The target is rubrerythrin from Clostridia.

Target sequence: MNPLEYAIKMELDGVDYYNNQAELNKDNELYNVFKEMAKDEMTHAEILKNKMDEFTFELKDDRNLEKAKMSMLH

Starting minibinder sequence: MSEFERKMREFIDEYIAKIEEAEDEDEVIFWMLDFFREARRRARELGGKDLRYALIMRSLLRKLYSAFLKAKSKEELLEAIEEIKEEIMEEIRQ

The predicted pose of the binder on its target:
């Protein structure tokens, strides 16, 4: 999995996180705050997907993938 | 200056330095992705403690993604991040 694919998965995990927080606050004013945060994460995933479409396939430098993996595991 | 303001400035300056030192586009992308990851982590952490600061961290994240999308060079990206830094400092002071 290249670094961009990993970042997209992290953003989509964020969508699930904030949608869950919204559900826990369904009956109070924080519901909309968490729904907006989930929308932000979805928008960011789409930005990264567009960037991924601009790049050619994963024949690119495995060194960058390794750096990203090490940073993201942190 | 508040403690949050100090931490935010240090956070942004750390990534500016990493991007300045990057030798190619792949390293710039790597550090921007790491910047997004850490900003997101901090926003979630703050969401359990101080919603106002969490929202400011989310504002930073939105601005960084917009800059990443628009910038056509490392130099344009760094210029945008410097501007974002000052905008975020202003938001903290409101």
């Amino acid at each position: 999995m290249n670094p961009l694919e990993y970042a997209i998965k992290m953003e989509l995990d964020g969508v699930d996180y904030y949608n869950n927080q919204a559900e826990l606050n369904k009956d109070n004013e924080l519901y909309n705050v968490f729904k907006e945060m989930a929308k932000d994460e979805m928008t960011h995933a789409e930005i990264l997907k567009n960037k991924m479409d601009e790049f050619t396939f994963e024949l690119k430098d495995d060194r960058n993938l390794e750096k990203a993996k090490m940073s993201m595991l942190h | 200056m508040s403690e949050f303001e100090r931490k935010m400035r240090e956070f942004i300056d750390e990534y500016i330095a990493k991007i300045e030192e990057a030798e190619d586009e792949d390293e710039v992308i790597f550090w921007m992705l790491d910047f997004f990851r850490e900003a997101r982590r901090r926003a979630r952490e703050l969401g359990g403690k101080d919603l106002r600061y969490a929202l400011i961290m989310r504002s930073l994240l939105r601005k960084l993604y917009s800059a990443f999308l628009k910038a056509k060079s490392k130099e344009e990206l760094l210029e945008a991040i410097e501007e974002i830094k000052e905008e975020i400092m202003e938001e903290i002071r409101q």

All structures and changes in binding described here are computational predictions, not experimental observations.

The first candidate carries A43K, in the binder's second helix, where Ala43 only grazes the target's Tyr18. The swap is expected to enhance affinity greatly. Lys43 lies against Tyr18 and forms a salt bridge with the target's Glu41. Lysine probably suits this site because its hydrocarbon stem can cover an aromatic ring while its charged tip reaches a carboxylate. This candidate becomes the parent, the design on which further swaps are made and against which they are judged.

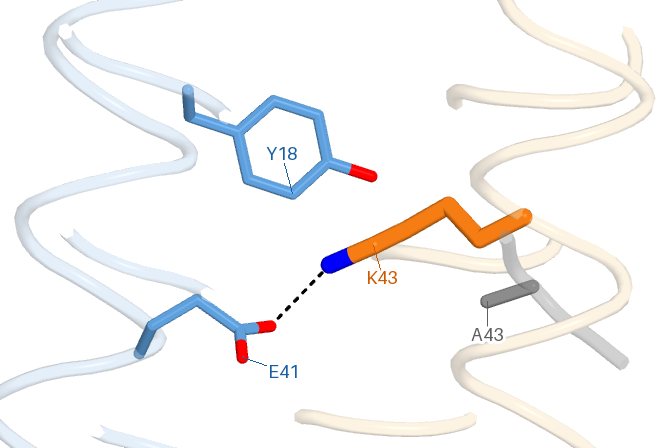
A43K beside target Tyr18 and Glu41, with the old side chain in gray, the new one in orange and the target's residues in blue. Each close-up shows one of several predicted models, with close polar atoms joined by dashes; the text counts only contacts that most of the models share.

The next candidate combines D24T and F68Q. Binder Asp24 sits in a loop with no lasting target contact, while Phe68, in the third helix, rests on target Lys51 and makes a backbone hydrogen bond to it. The result is a far poorer predicted binder, and the parent stays. No reliable pose emerges, so the new contacts are unknown. Losing the aromatic ring is a plausible cause, but the two swaps cannot be separated.

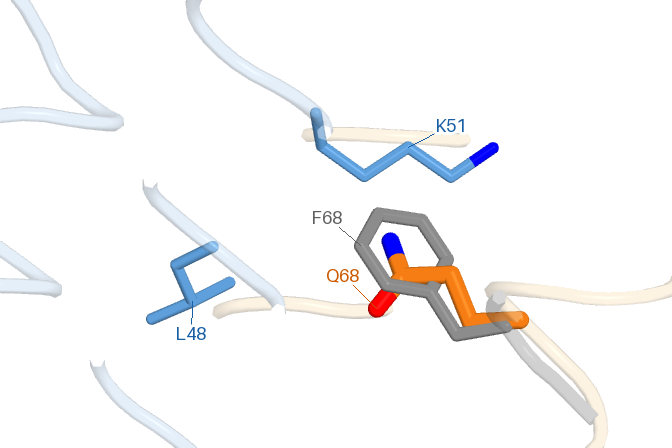
F68Q, with the candidate laid onto the parent's pose, near target Leu48 and Lys51.

Y65W alters a third-helix tyrosine that hydrogen-bonds to target Glu11 and nestles against His44, Ile47 and Leu48. Predicted affinity falls sharply, and the swap is dropped. Trp65 hydrogen-bonds to His44 and still touches Leu48, but gives up Glu11 and Ile47. The pose shifts, and binder Leu33 loses target Pro3 and Leu4. The larger ring may fit only by displacing the binder, which would explain why the effects reach another helix.

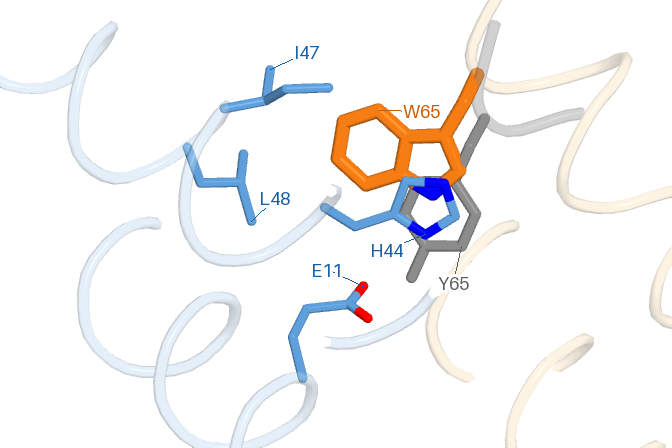
Y65W among target Glu11, His44, Ile47 and Leu48.

Two arginines change together in R40H and R58N. In the second helix, Arg40 lies against target Met10, Glu11 and Glu41, forming a salt bridge with Glu11. In the third, Arg58 pairs with target Glu36 and Asp40 and touches Met37. These swaps are expected to reduce affinity and are not kept. His40 hydrogen-bonds to Glu11 and Glu41, and Asn58 to Asp40, but the salt bridges are gone. This acidic surface seems to prefer positive charges to largely neutral partners, although neither swap can be blamed individually.

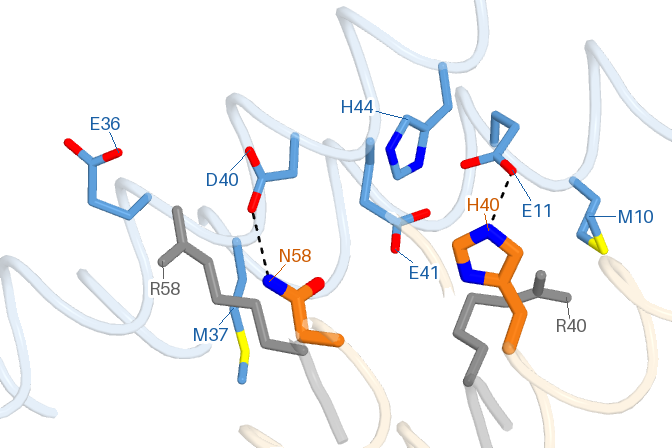
R40H and R58N with target Met10, Glu11, Glu36, Met37, Asp40, Glu41 and His44.

K43G replaces the binder lysine that covers target Tyr18 and pairs with Glu41. This candidate is a much poorer predicted binder, so Lys43 remains. Gly43 makes no stable contact, and binder Arg40 also slips off target Met10. Taken with the original alanine, the result suggests that a small residue cannot span the gap at this position.

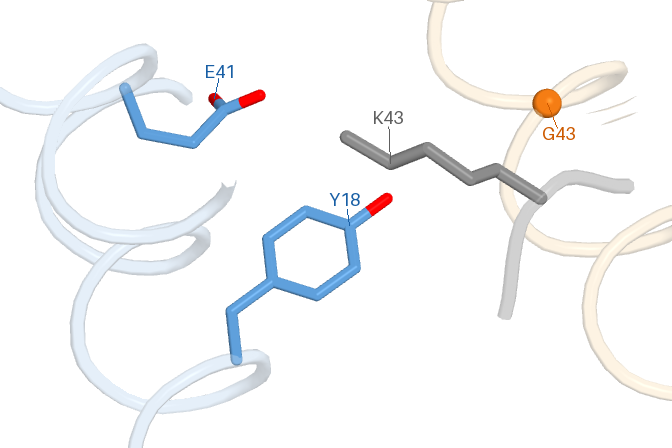
K43G beside target Tyr18 and Glu41.

One turn farther along the second helix, G47I changes a glycine that has no consistent contact with the target. A large gain in affinity is predicted. The binder settles into a shifted pose, with its Ile47 against target Tyr18, Phe34 and Met37. The branched hydrocarbon probably buries a hydrophobic patch that glycine leaves uncovered, and it may also steady the helix. The parent now carries both A43K and G47I.

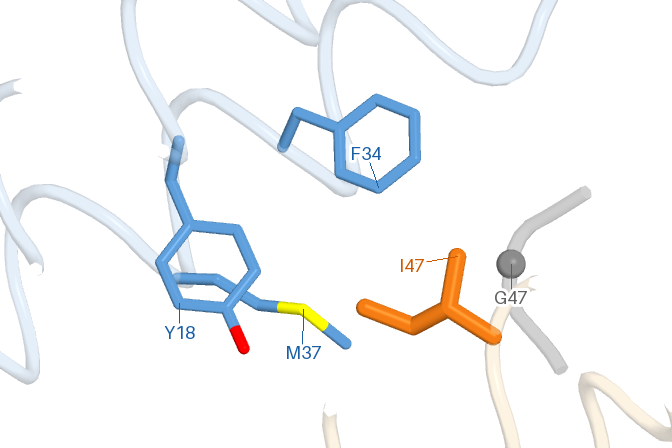
G47I with target Tyr18, Phe34 and Met37.

Near the start of the second helix, E25Y replaces a glutamate that just brushes target Phe55. The swap is expected to leave affinity about the same, and the parent is retained. Tyr25 finds no steady partner. An aromatic residue nearby on the target is apparently not enough to ensure that a new ring will pack.

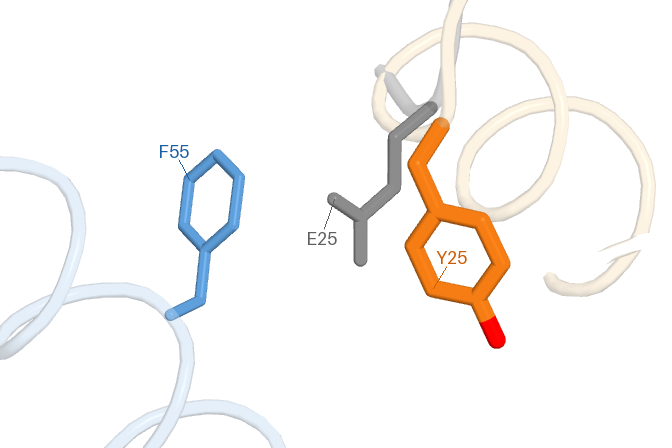
E25Y near target Phe55.

Another candidate pairs F30R with F68M. Binder Phe30, in the second helix, has no persistent contact in this parent, whereas Phe68 leans on target Lys51 and makes a backbone hydrogen bond to it. The pair gives a poorer predicted binder and is discarded. In a shifted pose, Arg30 touches target Ser71 but lies near the positive charge of Lys67. Met68 loses Lys51 and only skims target Ile47 and Leu48, while binder Leu69 parts from target Ile47. Charge repulsion, lost packing or both could be responsible.

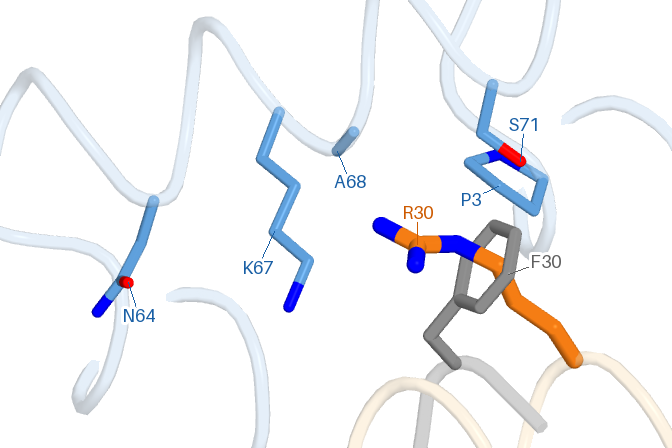
F30R with target Pro3, Asn64, Lys67, Ala68 and Ser71.

L51I moves the branch point of a third-helix side chain that lightly touches target Leu30 and Val33. Predicted affinity is essentially unchanged, so Leu51 stays. Ile51 sits more firmly on Leu30, but the pose shifts and binder Glu25 approaches the like-charged target Glu58. These effects may cancel, or both may be too small to matter.

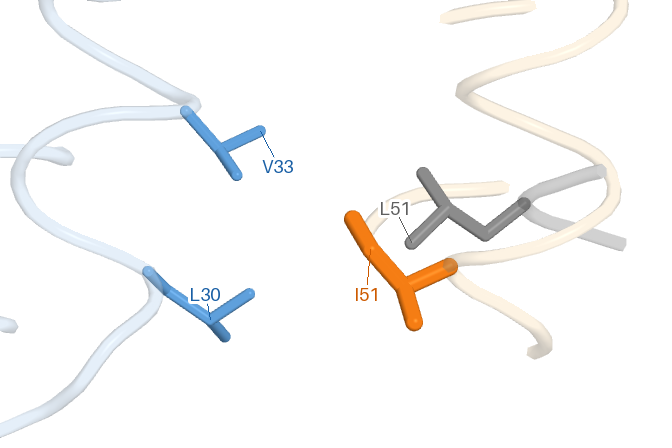
L51I beside target Leu30 and Val33.

F30Y adds a hydroxyl to binder Phe30, which has no regular partner on the target. The candidate is neither a better nor a poorer predicted binder, and it is set aside. Tyr30 is similarly unengaged, so the extra polar group presumably has nothing to contribute.

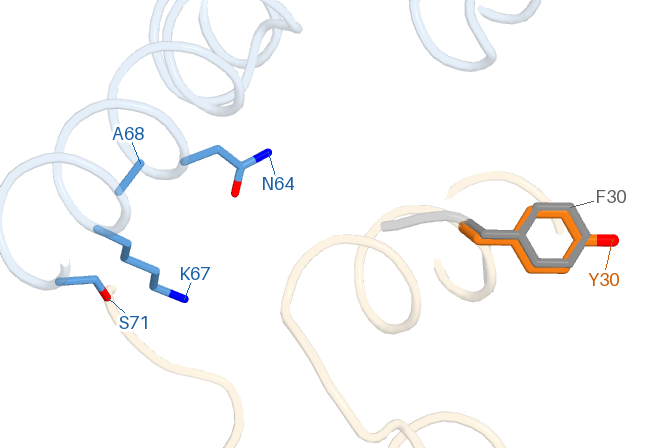
F30Y near target Asn64, Lys67, Ala68 and Ser71.

Y65F makes the reverse chemical change at binder Tyr65, which hydrogen-bonds to target Glu11 and rests on His44, Ile47 and Leu48. The swap is expected to reduce affinity greatly, and the parent stands. Phe65 preserves the packing but cannot make the bond to Glu11. With the surrounding residues as they are in this parent, that bond appears to matter a great deal.

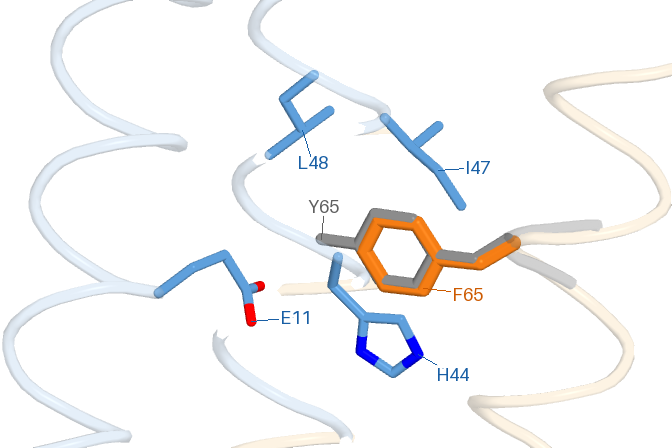
Y65F among target Glu11, His44, Ile47 and Leu48.

E25Q neutralizes the binder glutamate at the edge of target Phe55. No appreciable change in affinity is predicted, and Glu25 is kept. The pose adjusts and Gln25 lies against Phe55, yet the closer contact brings no clear benefit. Since glutamate, tyrosine and glutamine fare alike, this position seems tolerant.

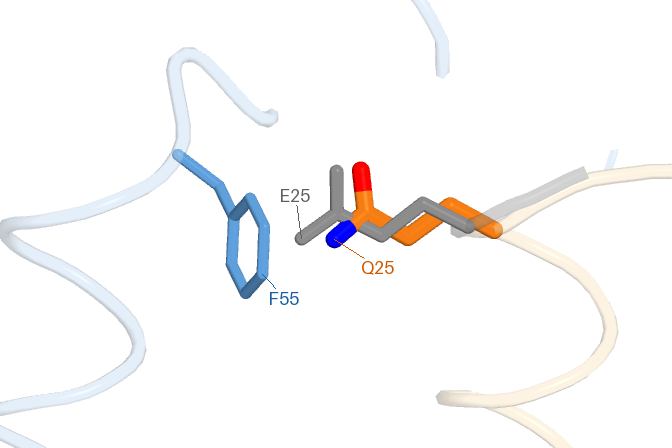
E25Q near target Phe55.

With E27Y, the change falls on a second-helix glutamate that makes no sustained target contact. The candidate is a comparable predicted binder and does not replace the parent. Tyr27 makes only glancing contact with target Asn64, probably too little to bury much of its ring.

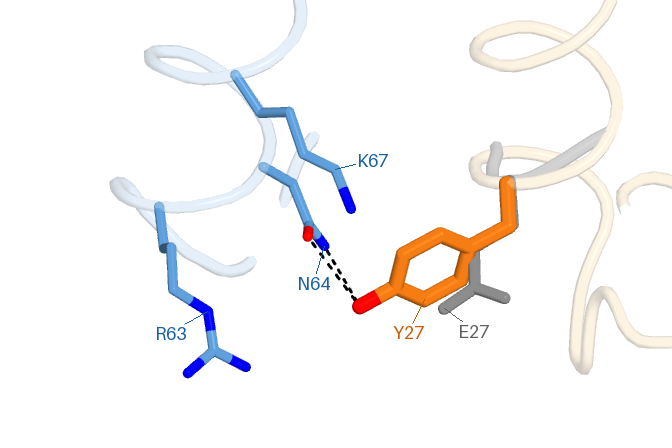
E27Y with target Arg63, Asn64 and Lys67.

The next candidate joins Y65F to L69G, one turn along the third helix. Binder Tyr65 bonds to target Glu11 and lies against His44, Ile47 and Leu48, and binder Leu69 also presses on target Ile47. Together the swaps are expected to enhance affinity, and both enter the parent. Phe65 keeps the ring's packing without the hydrogen bond, while Gly69 hardly reaches target Ile47 and Lys51. The pose shifts, bringing binder Ile29 onto target Leu4 and binder Lys43 onto target Met37, although binder Glu25 moves near target Glu58.

Because Y65F alone is strongly disfavored in the same parent, L69G accounts for the difference between the two candidates. Removing the leucine may let the helices seat differently and so compensate for the missing bond. Whether Gly69 would help alongside Tyr65 is untested.

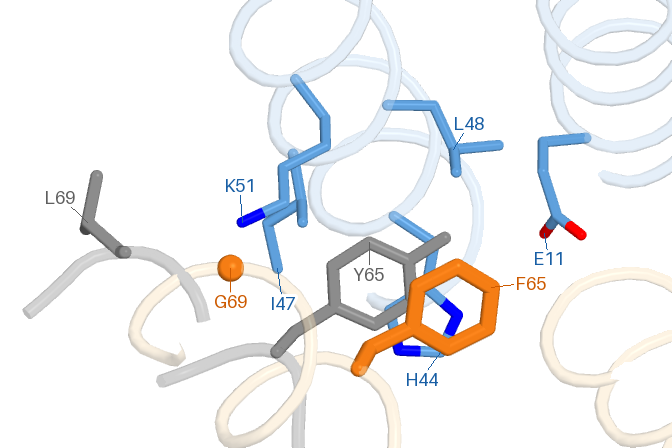
Y65F and L69G with target Glu11, His44, Ile47, Leu48 and Lys51.

L61I reshapes a third-helix leucine in marginal contact with target His44. Expected affinity holds about level, and the swap is not carried forward. Ile61 is just as loosely engaged, and binder Arg40 loses its packing against target Met10 at no evident cost. Neither isomer seems close enough to His44 for its shape to count.

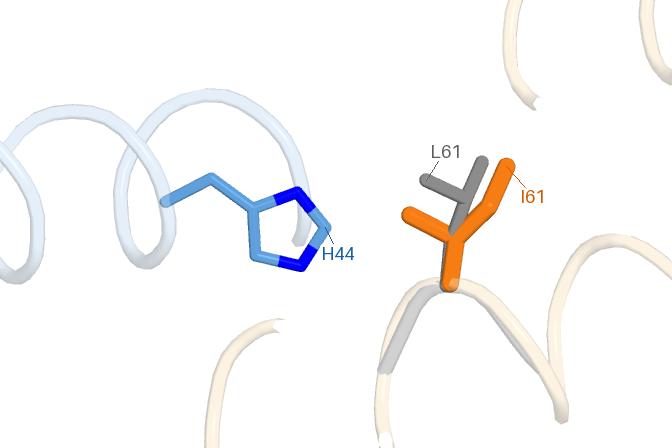
L61I beside target His44.

F65M and G69K come together in another candidate. Binder Phe65 sits against target His44, Ile47 and Leu48, while Gly69 only grazes target Ile47 and Lys51. This is a poorer predicted binder, so the parent is unchanged. Met65 meets the same residues as the ring did, and Lys69 reaches target Ile47. Elsewhere, binder Arg37 gains target Met10 and binder Ile47 gains Tyr18, but binder Ile29 and Lys43 lose target Leu4 and Met37, respectively. A long side chain at position 69 may undo the seating that glycine allows, or flexible methionine may be a poor substitute for a rigid ring; this candidate cannot distinguish the two.

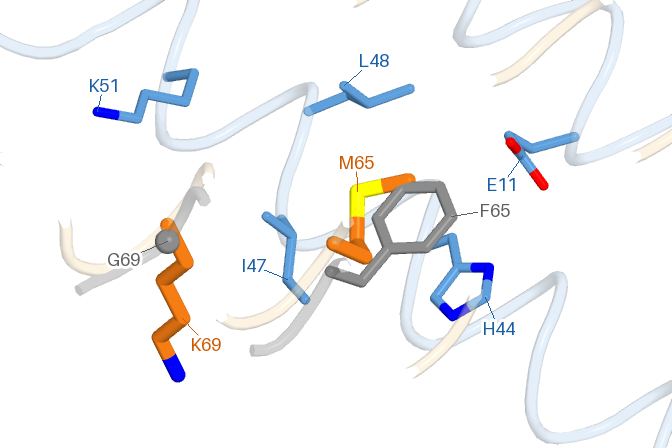
F65M and G69K with target Glu11, His44, Ile47, Leu48 and Lys51.

The best design overall carries A43K, G47I, Y65F and L69G. It is a far better predicted binder than the starting design, and its interface is modelled with confidence.

Final sequence: MSEFERKMREFIDEYIAKIEEAEDEDEVIFWMLDFFREARRRKRELIGKDLRYALIMRSLLRKLFSAFGKAKSKEELLEAIEEIKEEIMEEIRQ

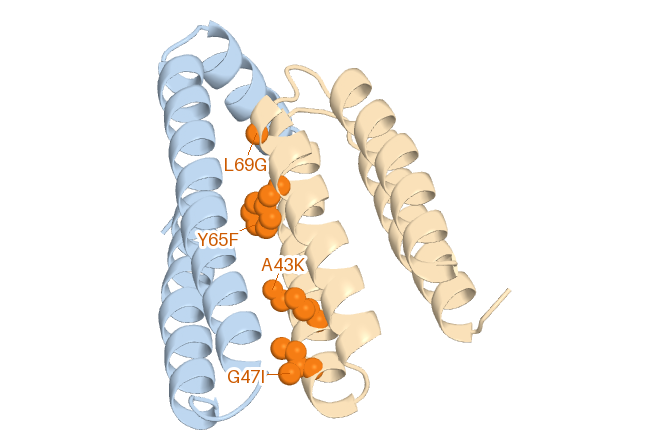
The whole final complex, with the target in pale blue, the binder in pale orange and the side chains that differ from the start as orange spheres.

The predictions favor a binder whose second and third helices meet the target's acidic residues with long, positive side chains. Binder Arg40 pairs with target Glu11 and Glu41, Lys43 with Glu41, Arg58 with Glu36 and Asp40, and Arg62 with Asp40. The evidence is clearest for Lys43, which also covers target Tyr18 and Met37. Binder Arg44 adds packing against target Tyr17 and a hydrogen bond to Tyr18.

Around these charges, the predictions favor hydrophobic cover, most clearly from binder Ile47 over target Phe34 and Met37. Binder Ile29 and Leu33 gather around target Leu4, and binder Leu51 meets target Leu30. Binder Phe65 and Phe68 lay aromatic rings along the target stretch from His44 to Lys51. Positions 65 and 69 are best chosen together: tyrosine is favored beside Leu69, but phenylalanine with glycine is the best pairing tried.

The predictions disfavor small residues at binder position 43, glycine at 47, and tryptophan or phenylalanine at 65 while Leu69 remains. Paired swaps also argue, less directly, against giving up the charges at 40 and 58, removing the ring at 68, placing a positive charge near target Lys67, or combining Met65 with Lys69. The swaps tried at binder positions 25, 27, 51 and 61, like tyrosine at 30, make little predicted difference.